# Side-chain replacements in a minibinder against PuuR

The target is the HTH-type transcriptional regulator PuuR from Eubacteriales.

Target sequence: MSETNLILIGQKLKKIRKKQKLTLREVAQRMECSSPFLSMLENGRSGISLSKLQRLLSIYGLTMADLVENSSFSDRVVTLNEAAPLGNGRDSEGTEALLLVRNSSEKMMEPVLFRVQPGATLGPMQHLGEEFCYVIEGRFDVTLIDPDTGMREMYHLNAGDTIYHPSTTPHIWHNPSPDRLGVFIGAVTPPSF

Starting binder sequence: MSEFEEFAEFAEKMEEELLEQFRKAIKDFESGKISPKSFEKSLKYIKKKFEILFSLFFFMFSQ

Structure prediction before any mutation:
């Protein structure tokens, strides 16, 4: 019933305040209300009028539309702990993919962080678009396959190296280390995941 | 205009925008611009936006 809805909105308001590193006291002063009232609001124990909600959101630099779209200053930033896993059935054993942006149907690019365990292989992969990859940690053997001839070419990448290719070129990422994690970021456009 | 009527106006506008997002996701999926998994994720996020919109009504009007 309505308790779930009050908790949902209240929790969103609390997260917005905390991500902006504002205390209840600071916001209450600008709202000209009590800190206990804001606490009850954030915990879903009280509601608020439309005009007061709009005022509260304006203190955070947001509109009602931003609240529905799940937009905020903090929606621009994704911390690693918040990054959504891309468990889409394309995972190879020993690999993990994390989406580095908030999910949205409006995005034109999709930056993804890949963790590849020692000896593991990601791919073969092939999809629409083009992509740029940057190695953060470890080493990778990257194999590109000519789609017409099947000829393979392997590139040895170290941390700090980059590679660019059309995404329609089949590509395989292998971590050749016996004991070290490999990490790279790939940014693809259009989004493939 | 009452606050209820003001919210109803906002809600109608938001519903239309969310439906357009849904139509775009369908078109992108049918044209092959997005994978089945990306399509499913888009639908889940659009559904969540509708949930937030309706939850705002109760947050303001059902105390």

All structures and binding outcomes below are model predictions, and experiments might show something different.

## 1. K37N

K37N, in the binder's second helix, leaves predicted binding about the same. Lys37 rests against target Asn88, whereas the shorter asparagine only grazes target Ser192 and Phe193. Binder Tyr45 also loses its contact with target Asn103, so neither original contact seems essential. The starting design remains the template, the best design so far, from which each variant is made.

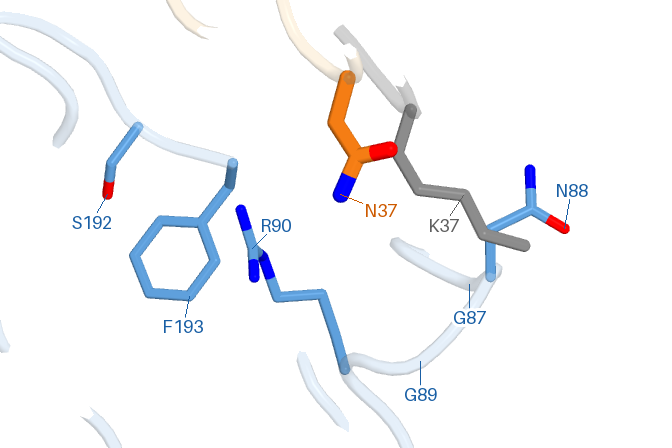
K37N, with the old side chain in gray, the new one in orange and target residues, including Asn88, Ser192 and Phe193, in blue. In every panel, a dashed line is a polar contact in that particular model; the text goes by what most predictions agree on, which may be fewer bonds.

## 2. E3Q

E3Q, near the start of the first helix, is predicted to destabilize the complex. Glu3 packs against target Leu50 and hydrogen-bonds to the backbone of Leu50 and Ser51 and to the Ser51 side chain. Glutamine keeps the Leu50 interactions and touches target Ser49, but loses the bonds to Ser51. Leu50 and Ser51 begin a target helix, where exposed backbone NH groups probably favor a carboxylate over a neutral amide. Glu3 stays.

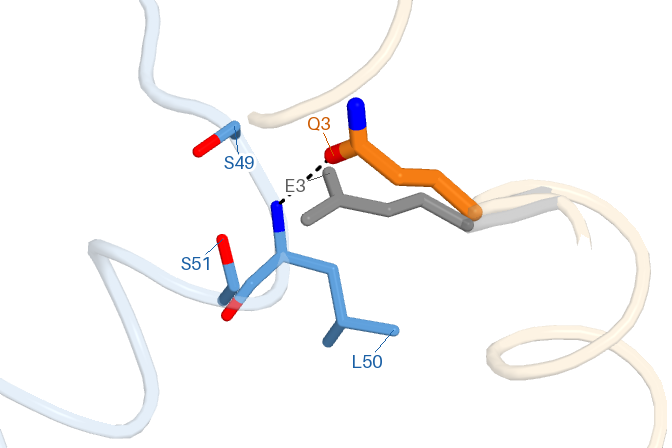
E3Q beside target Ser49, Leu50 and Ser51, with the old binder superimposed on the new pose.

## 3. E3L

The E3L variant underperforms the template in silico by a wide margin and is set aside. It cannot be placed reliably on the target, so its contacts are unknown. A leucine side chain cannot form hydrogen bonds, which suggests that losing the polar attachment to target Leu50 and Ser51 is responsible.

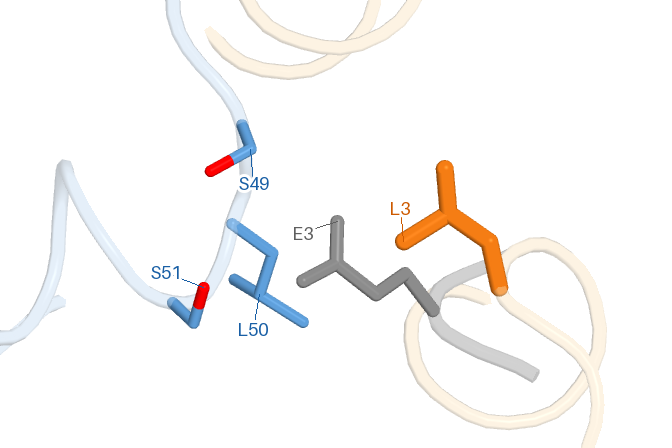
E3L beside target Ser49, Leu50 and Ser51, with the variant superimposed on the template's pose.

## 4. Y45R

Y45R, in the second helix, is predicted to stabilize the complex. Tyrosine lies against target Asn103, while arginine only brushes target Ser104 and Ser105. Elsewhere, binder Glu6 gains a hydrogen bond to target Gln54. That bond may contribute, but the arginine's own sparse contacts do not explain the improvement. This variant becomes the template.

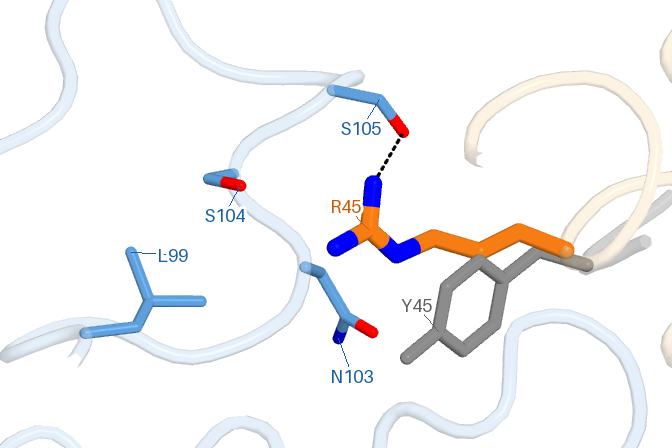
Y45R with target Leu99, Asn103, Ser104 and Ser105.

## 5. I52V

With I52V in the second helix, the binder performs about as well as the template in silico. Ile52 contacts target Lys12, Val68 and Asn70. Valine, also branched and nonpolar but one carbon smaller, keeps Lys12 and Val68, so the reach to Asn70 appears to add little. The template retains Ile52.

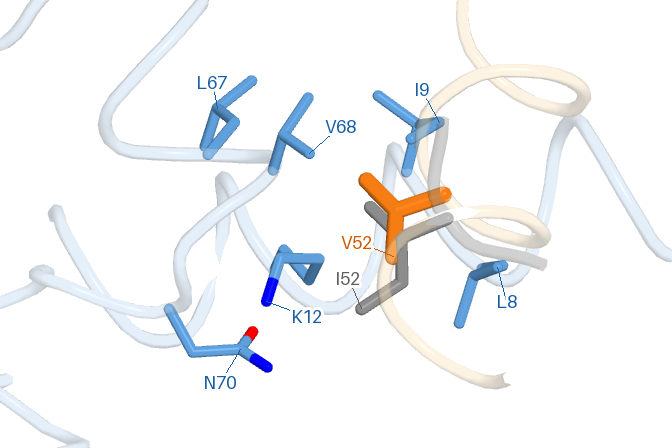
I52V among target residues including Lys12, Val68 and Asn70.

## 6. E6Q

The first-helix replacement E6Q makes no appreciable difference to predicted binding and is not carried forward. Glutamine still lies against target Leu50 but lacks the hydrogen bond to target Gln54, while binder Phe59 gains a contact with target Gly10. Either these changes offset each other or the Gln54 bond matters little, a reason for caution in using it to explain Y45R.

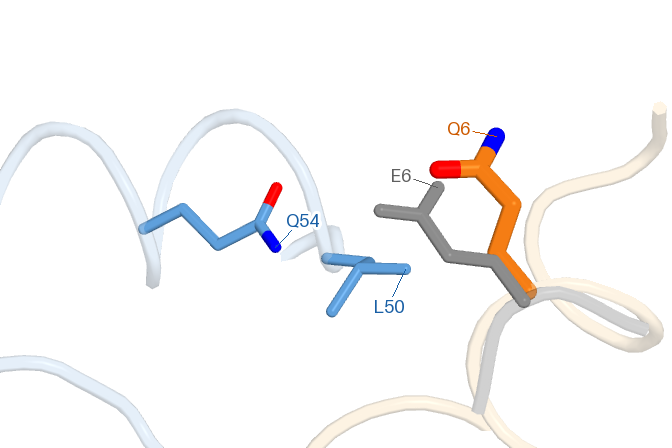
E6Q with target Leu50 and Gln54.

## 7. F58V

F58V, late in the second helix, is neutral in silico. Valine contacts target Asn5 just as phenylalanine does. Binder Phe54 now touches Asn5 too, and binder Phe59 loses contact with target Leu53. A large aromatic ring seems unnecessary against the small, polar Asn5, but removing it brings no gain, and Phe58 stays.

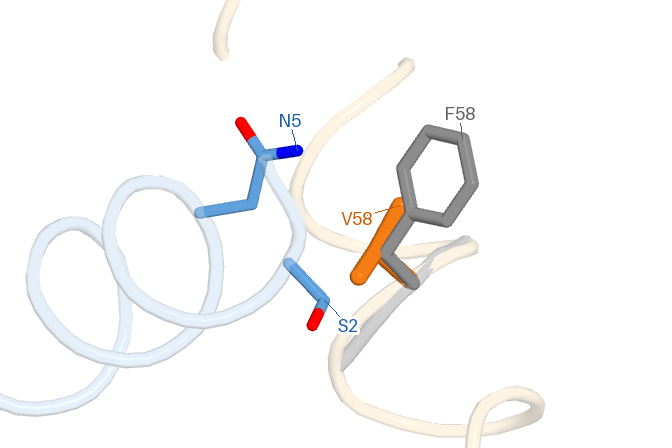
F58V with target Ser2 and Asn5.

## 8. F7L

The F7L variant, altered in the first helix, is predicted to bind far worse. Phe7 presses against target Met64, whereas leucine scarcely reaches Met64 or Leu50. Aromatic rings pair well with methionine, and the smaller leucine probably leaves this surface poorly covered. New contacts from binder Ser62 to target Leu6 and from binder Gln63 to target Ile48 do not compensate. Phe7 is retained.

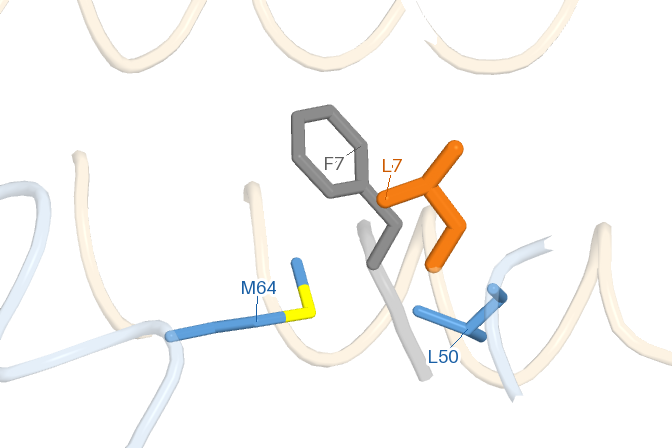
F7L with target Leu50 and Met64.

## 9. M60I

M60I, near the end of the second helix, outperforms the template in silico. Methionine contacts target Ser49, Leu50, Leu53 and Met64, and isoleucine keeps all but Met64. Added contact therefore cannot explain the gain. One possibility is that the less flexible isoleucine gives up less freedom on settling into this largely hydrophobic site. M60I joins Y45R in the template.

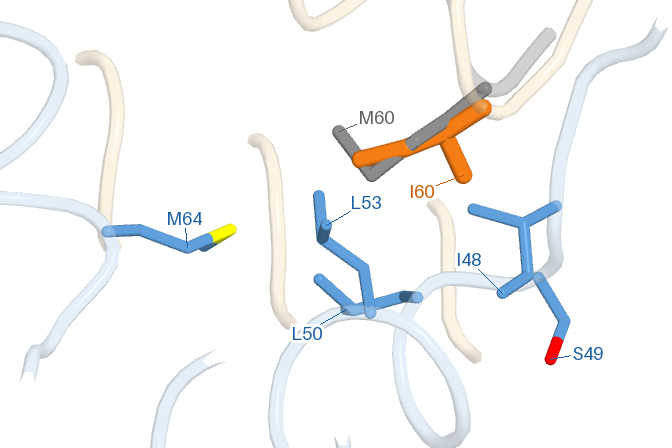
M60I with target Ile48, Ser49, Leu50, Leu53 and Met64.

## 10. F54E

The second-helix replacement F54E is predicted to stabilize the complex. Neither phenylalanine nor glutamate makes a persistent contact with the target, so the interface offers no direct explanation. Exchanging a presumably exposed hydrophobic ring for a charged, helix-compatible side chain may suit the binder's own surface. The template now carries Y45R/F54E/M60I.

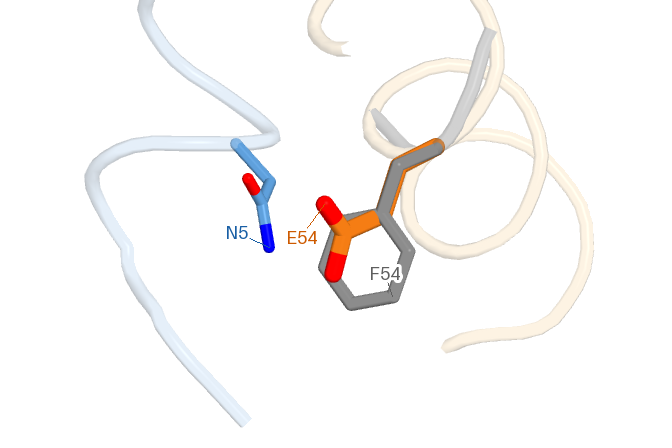
F54E with target Asn5.

## 11. E3V

E3V is predicted to destabilize the complex severely and is discarded. Valine still touches target Leu50 but makes none of glutamate's hydrogen bonds to Leu50 and Ser51. Binder Glu6 also loses its bond to target Gln54, and binder Ile60 its contact with target Ser49. As with leucine, a nonpolar side chain appears unable to anchor this end of the first helix.

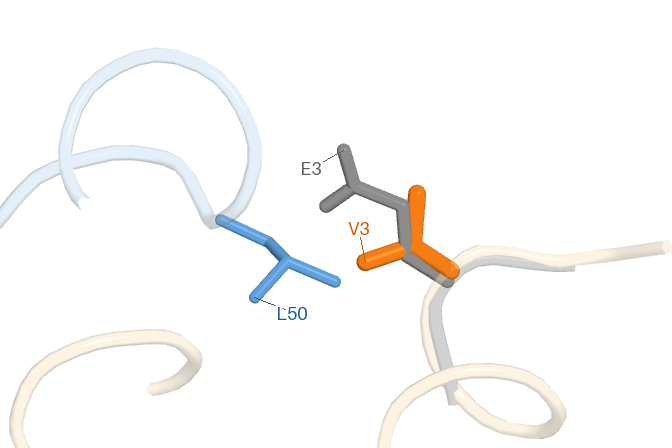
E3V beside target Leu50, with the old binder superimposed on the new pose.

## 12. F58V

On the current template, F58V again leaves predicted binding essentially unchanged. Valine keeps the contact with target Asn5 and adds target Ser2, while binder Phe7 gains target Leu50. Because position 54 is now glutamate, tolerance of valine apparently does not depend on Phe54 stepping in. The template keeps Phe58.

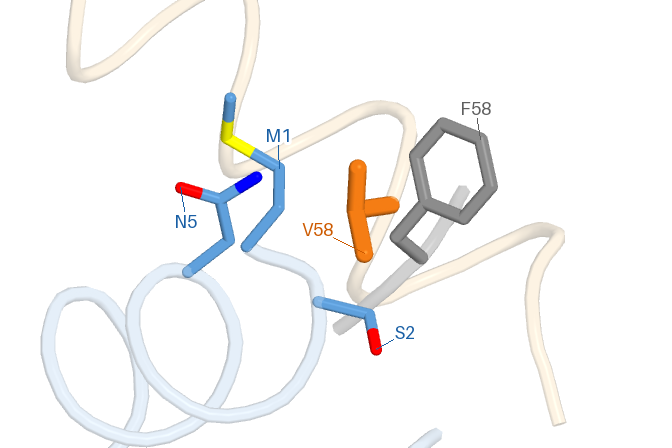
F58V with target Met1, Ser2 and Asn5.

## 13. F59S

With F59S in the second helix, the design is predicted to bind far worse. The Phe59 ring nestles among target Leu6, Ile9, Gly10, Leu13, Leu41 and Ile48, and its backbone hydrogen-bonds to that of Ile48. Serine preserves only the backbone bond, so the emptied hydrophobic pocket is the likely cause.

The disturbance also spreads. Binder Ser55 trades its bond to the target Asn5 side chain for bonds to the target backbone, binder Glu3 loses its bond to the target Ser51 side chain, and binder Ile52 leaves target Asn70. Phe59 stays.

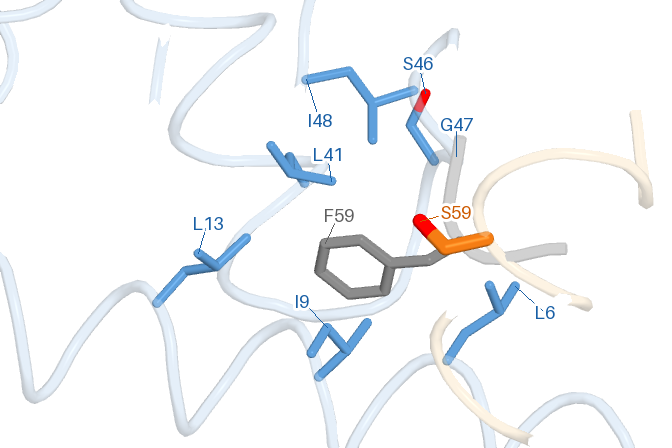
F59S among target residues including Leu6, Ile9, Leu13, Leu41 and Ile48.

## 14. L18A

L18A, in the first helix, underperforms in silico and is not kept. Leu18 only skims target Val68 and Glu69, and alanine has no lasting contact at all. Binder Gln21 loses its hydrogen bond to Glu69, although binder Ser55 and Leu56 gain contacts with target Leu8 and Met64, respectively. Leucine may act indirectly, supporting the helix arrangement that presents Gln21 to the target.

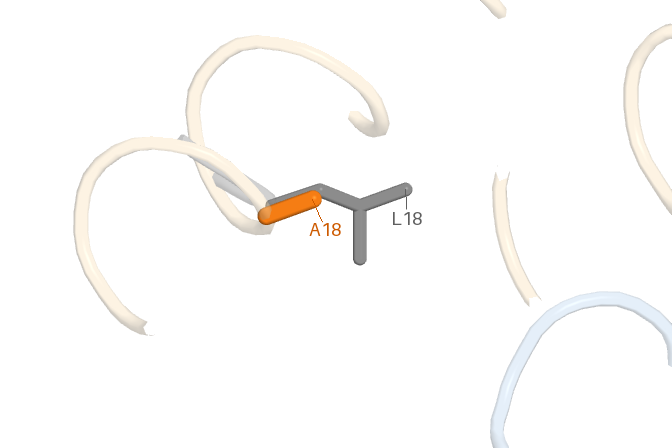
L18A, with the old binder superimposed on the new pose and no target residue near enough to draw.

## 15. E3H

The E3H variant is predicted to bind worse, so Glu3 remains. Histidine touches target Leu50 without reproducing the hydrogen bonds to Leu50 and Ser51, and binder Ile60 loses target Ser49. Histidine and glutamine cost less here than leucine and valine. That pattern suggests a site that prefers polar groups and is best satisfied by glutamate's charge and geometry.

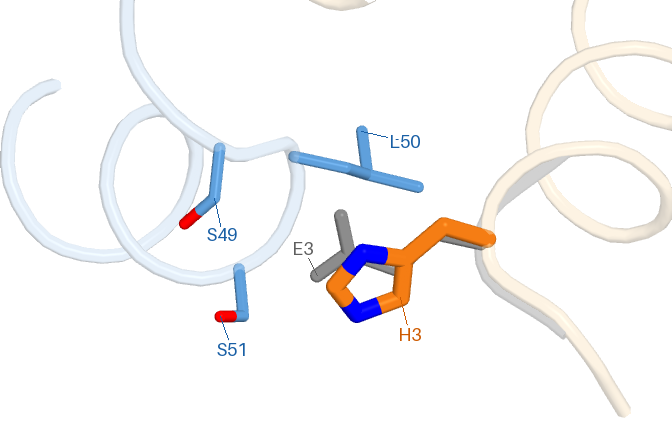
E3H beside target Ser49, Leu50 and Ser51, with the old binder superimposed on the new pose.

## 16. L18Y

L18Y greatly underperforms the template in silico. Unlike the marginally placed leucine, tyrosine packs against target Val68 and hydrogen-bonds to target Glu69. However, binder Met14 and Lys49 lose contact with Val68, and binder Gln21 loses its bond to Glu69. The ring seems to gain its contacts at its neighbors' expense. Since both shrinking and enlarging this residue cost the Gln21 bond, leucine probably fits the space well, and it is retained.

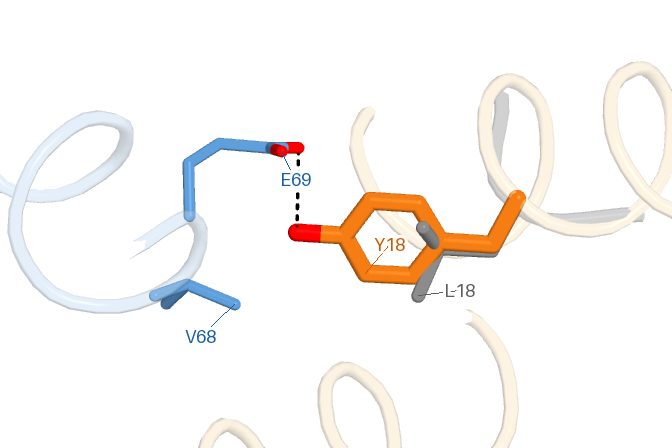
L18Y beside target Val68 and Glu69, with the old binder superimposed on the new pose.

## 17. L56Y

In the second helix, L56Y is predicted to destabilize the complex strongly. Leu56 contacts target Ile9. Tyrosine additionally reaches target Leu53, Met64, Leu67 and Val68 and hydrogen-bonds to the Met64 backbone. Meanwhile, binder Phe10 and binder Leu53 lose target Val68, and binder Ile52 loses target Asn70. The bulky ring may act as a wedge, enriching its own contacts while loosening the surrounding interface. Leu56 stays.

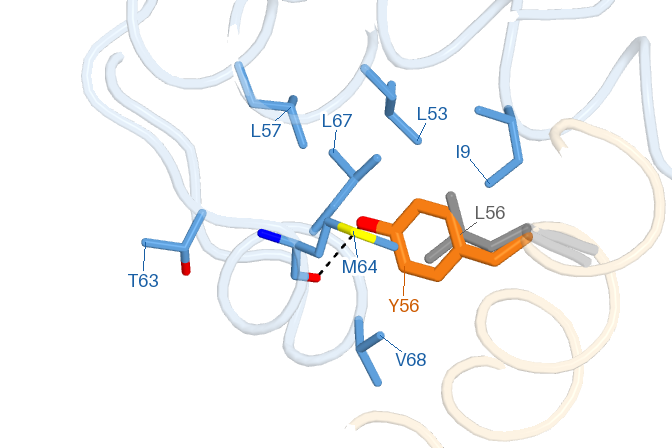
L56Y among target residues including Ile9, Leu53, Met64, Leu67 and Val68.

## 18. S55R

S55R, also in the second helix, is on a par with the template in silico and is not adopted. Serine hydrogen-bonds to target Asn5 and lies against Asn5 and Ile9. Arginine does the same and also reaches target Leu8. The position seems to have room for a long, flexible polar side chain, though the extra contact brings no predicted benefit.

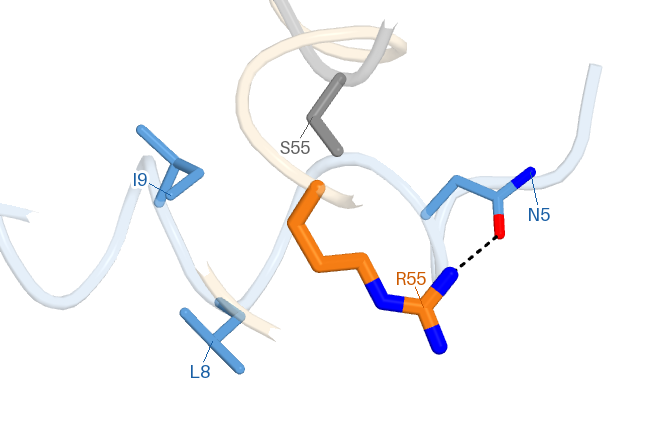
S55R with target Asn5, Leu8 and Ile9.

## The resulting design

The best design overall is Y45R/F54E/M60I. It is predicted to bind far better than the starting design, and its interface is modelled with confidence.

Final binder sequence: MSEFEEFAEFAEKMEEELLEQFRKAIKDFESGKISPKSFEKSLKRIKKKFEILESLFFFIFSQ

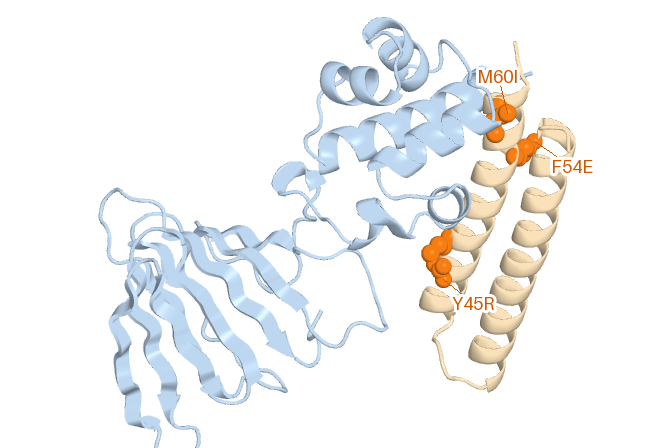
The whole complex, with the target in pale blue, the binder in pale orange and binder Arg45, Glu54 and Ile60 as orange spheres.

## What PuuR wants from a binder

The predictions favor a polar anchor combined with closely fitted hydrophobic packing. Binder position 3 needs glutamate to hydrogen-bond to the start of the target helix at Leu50 and Ser51. Position 59 needs a large hydrophobic group, here phenylalanine, in the pocket lined by target Leu6, Ile9, Leu13, Leu41 and Ile48. Phenylalanine is much preferred to leucine at position 7, and isoleucine is preferred to methionine at position 60.

In the modelled interface, binder Phe10, Met14, Ile52 and Leu53 cover target Val68, while binder Gln21 forms a hydrogen bond and binder Lys49 a salt bridge with target Glu69. Of these, only Ile52 is tested directly. Away from the main contacts, the predictions favor charged Arg45 and Glu54 over the original aromatics. Binder positions 6, 37, 52, 55 and 58 tolerate the replacements tried.

The predictions argue against removing the carboxylate at binder position 3, shrinking Phe7, Leu18 or Phe59, and putting tyrosine in place of Leu18 or Leu56, where new contacts come with the loss of existing packing around target Val68.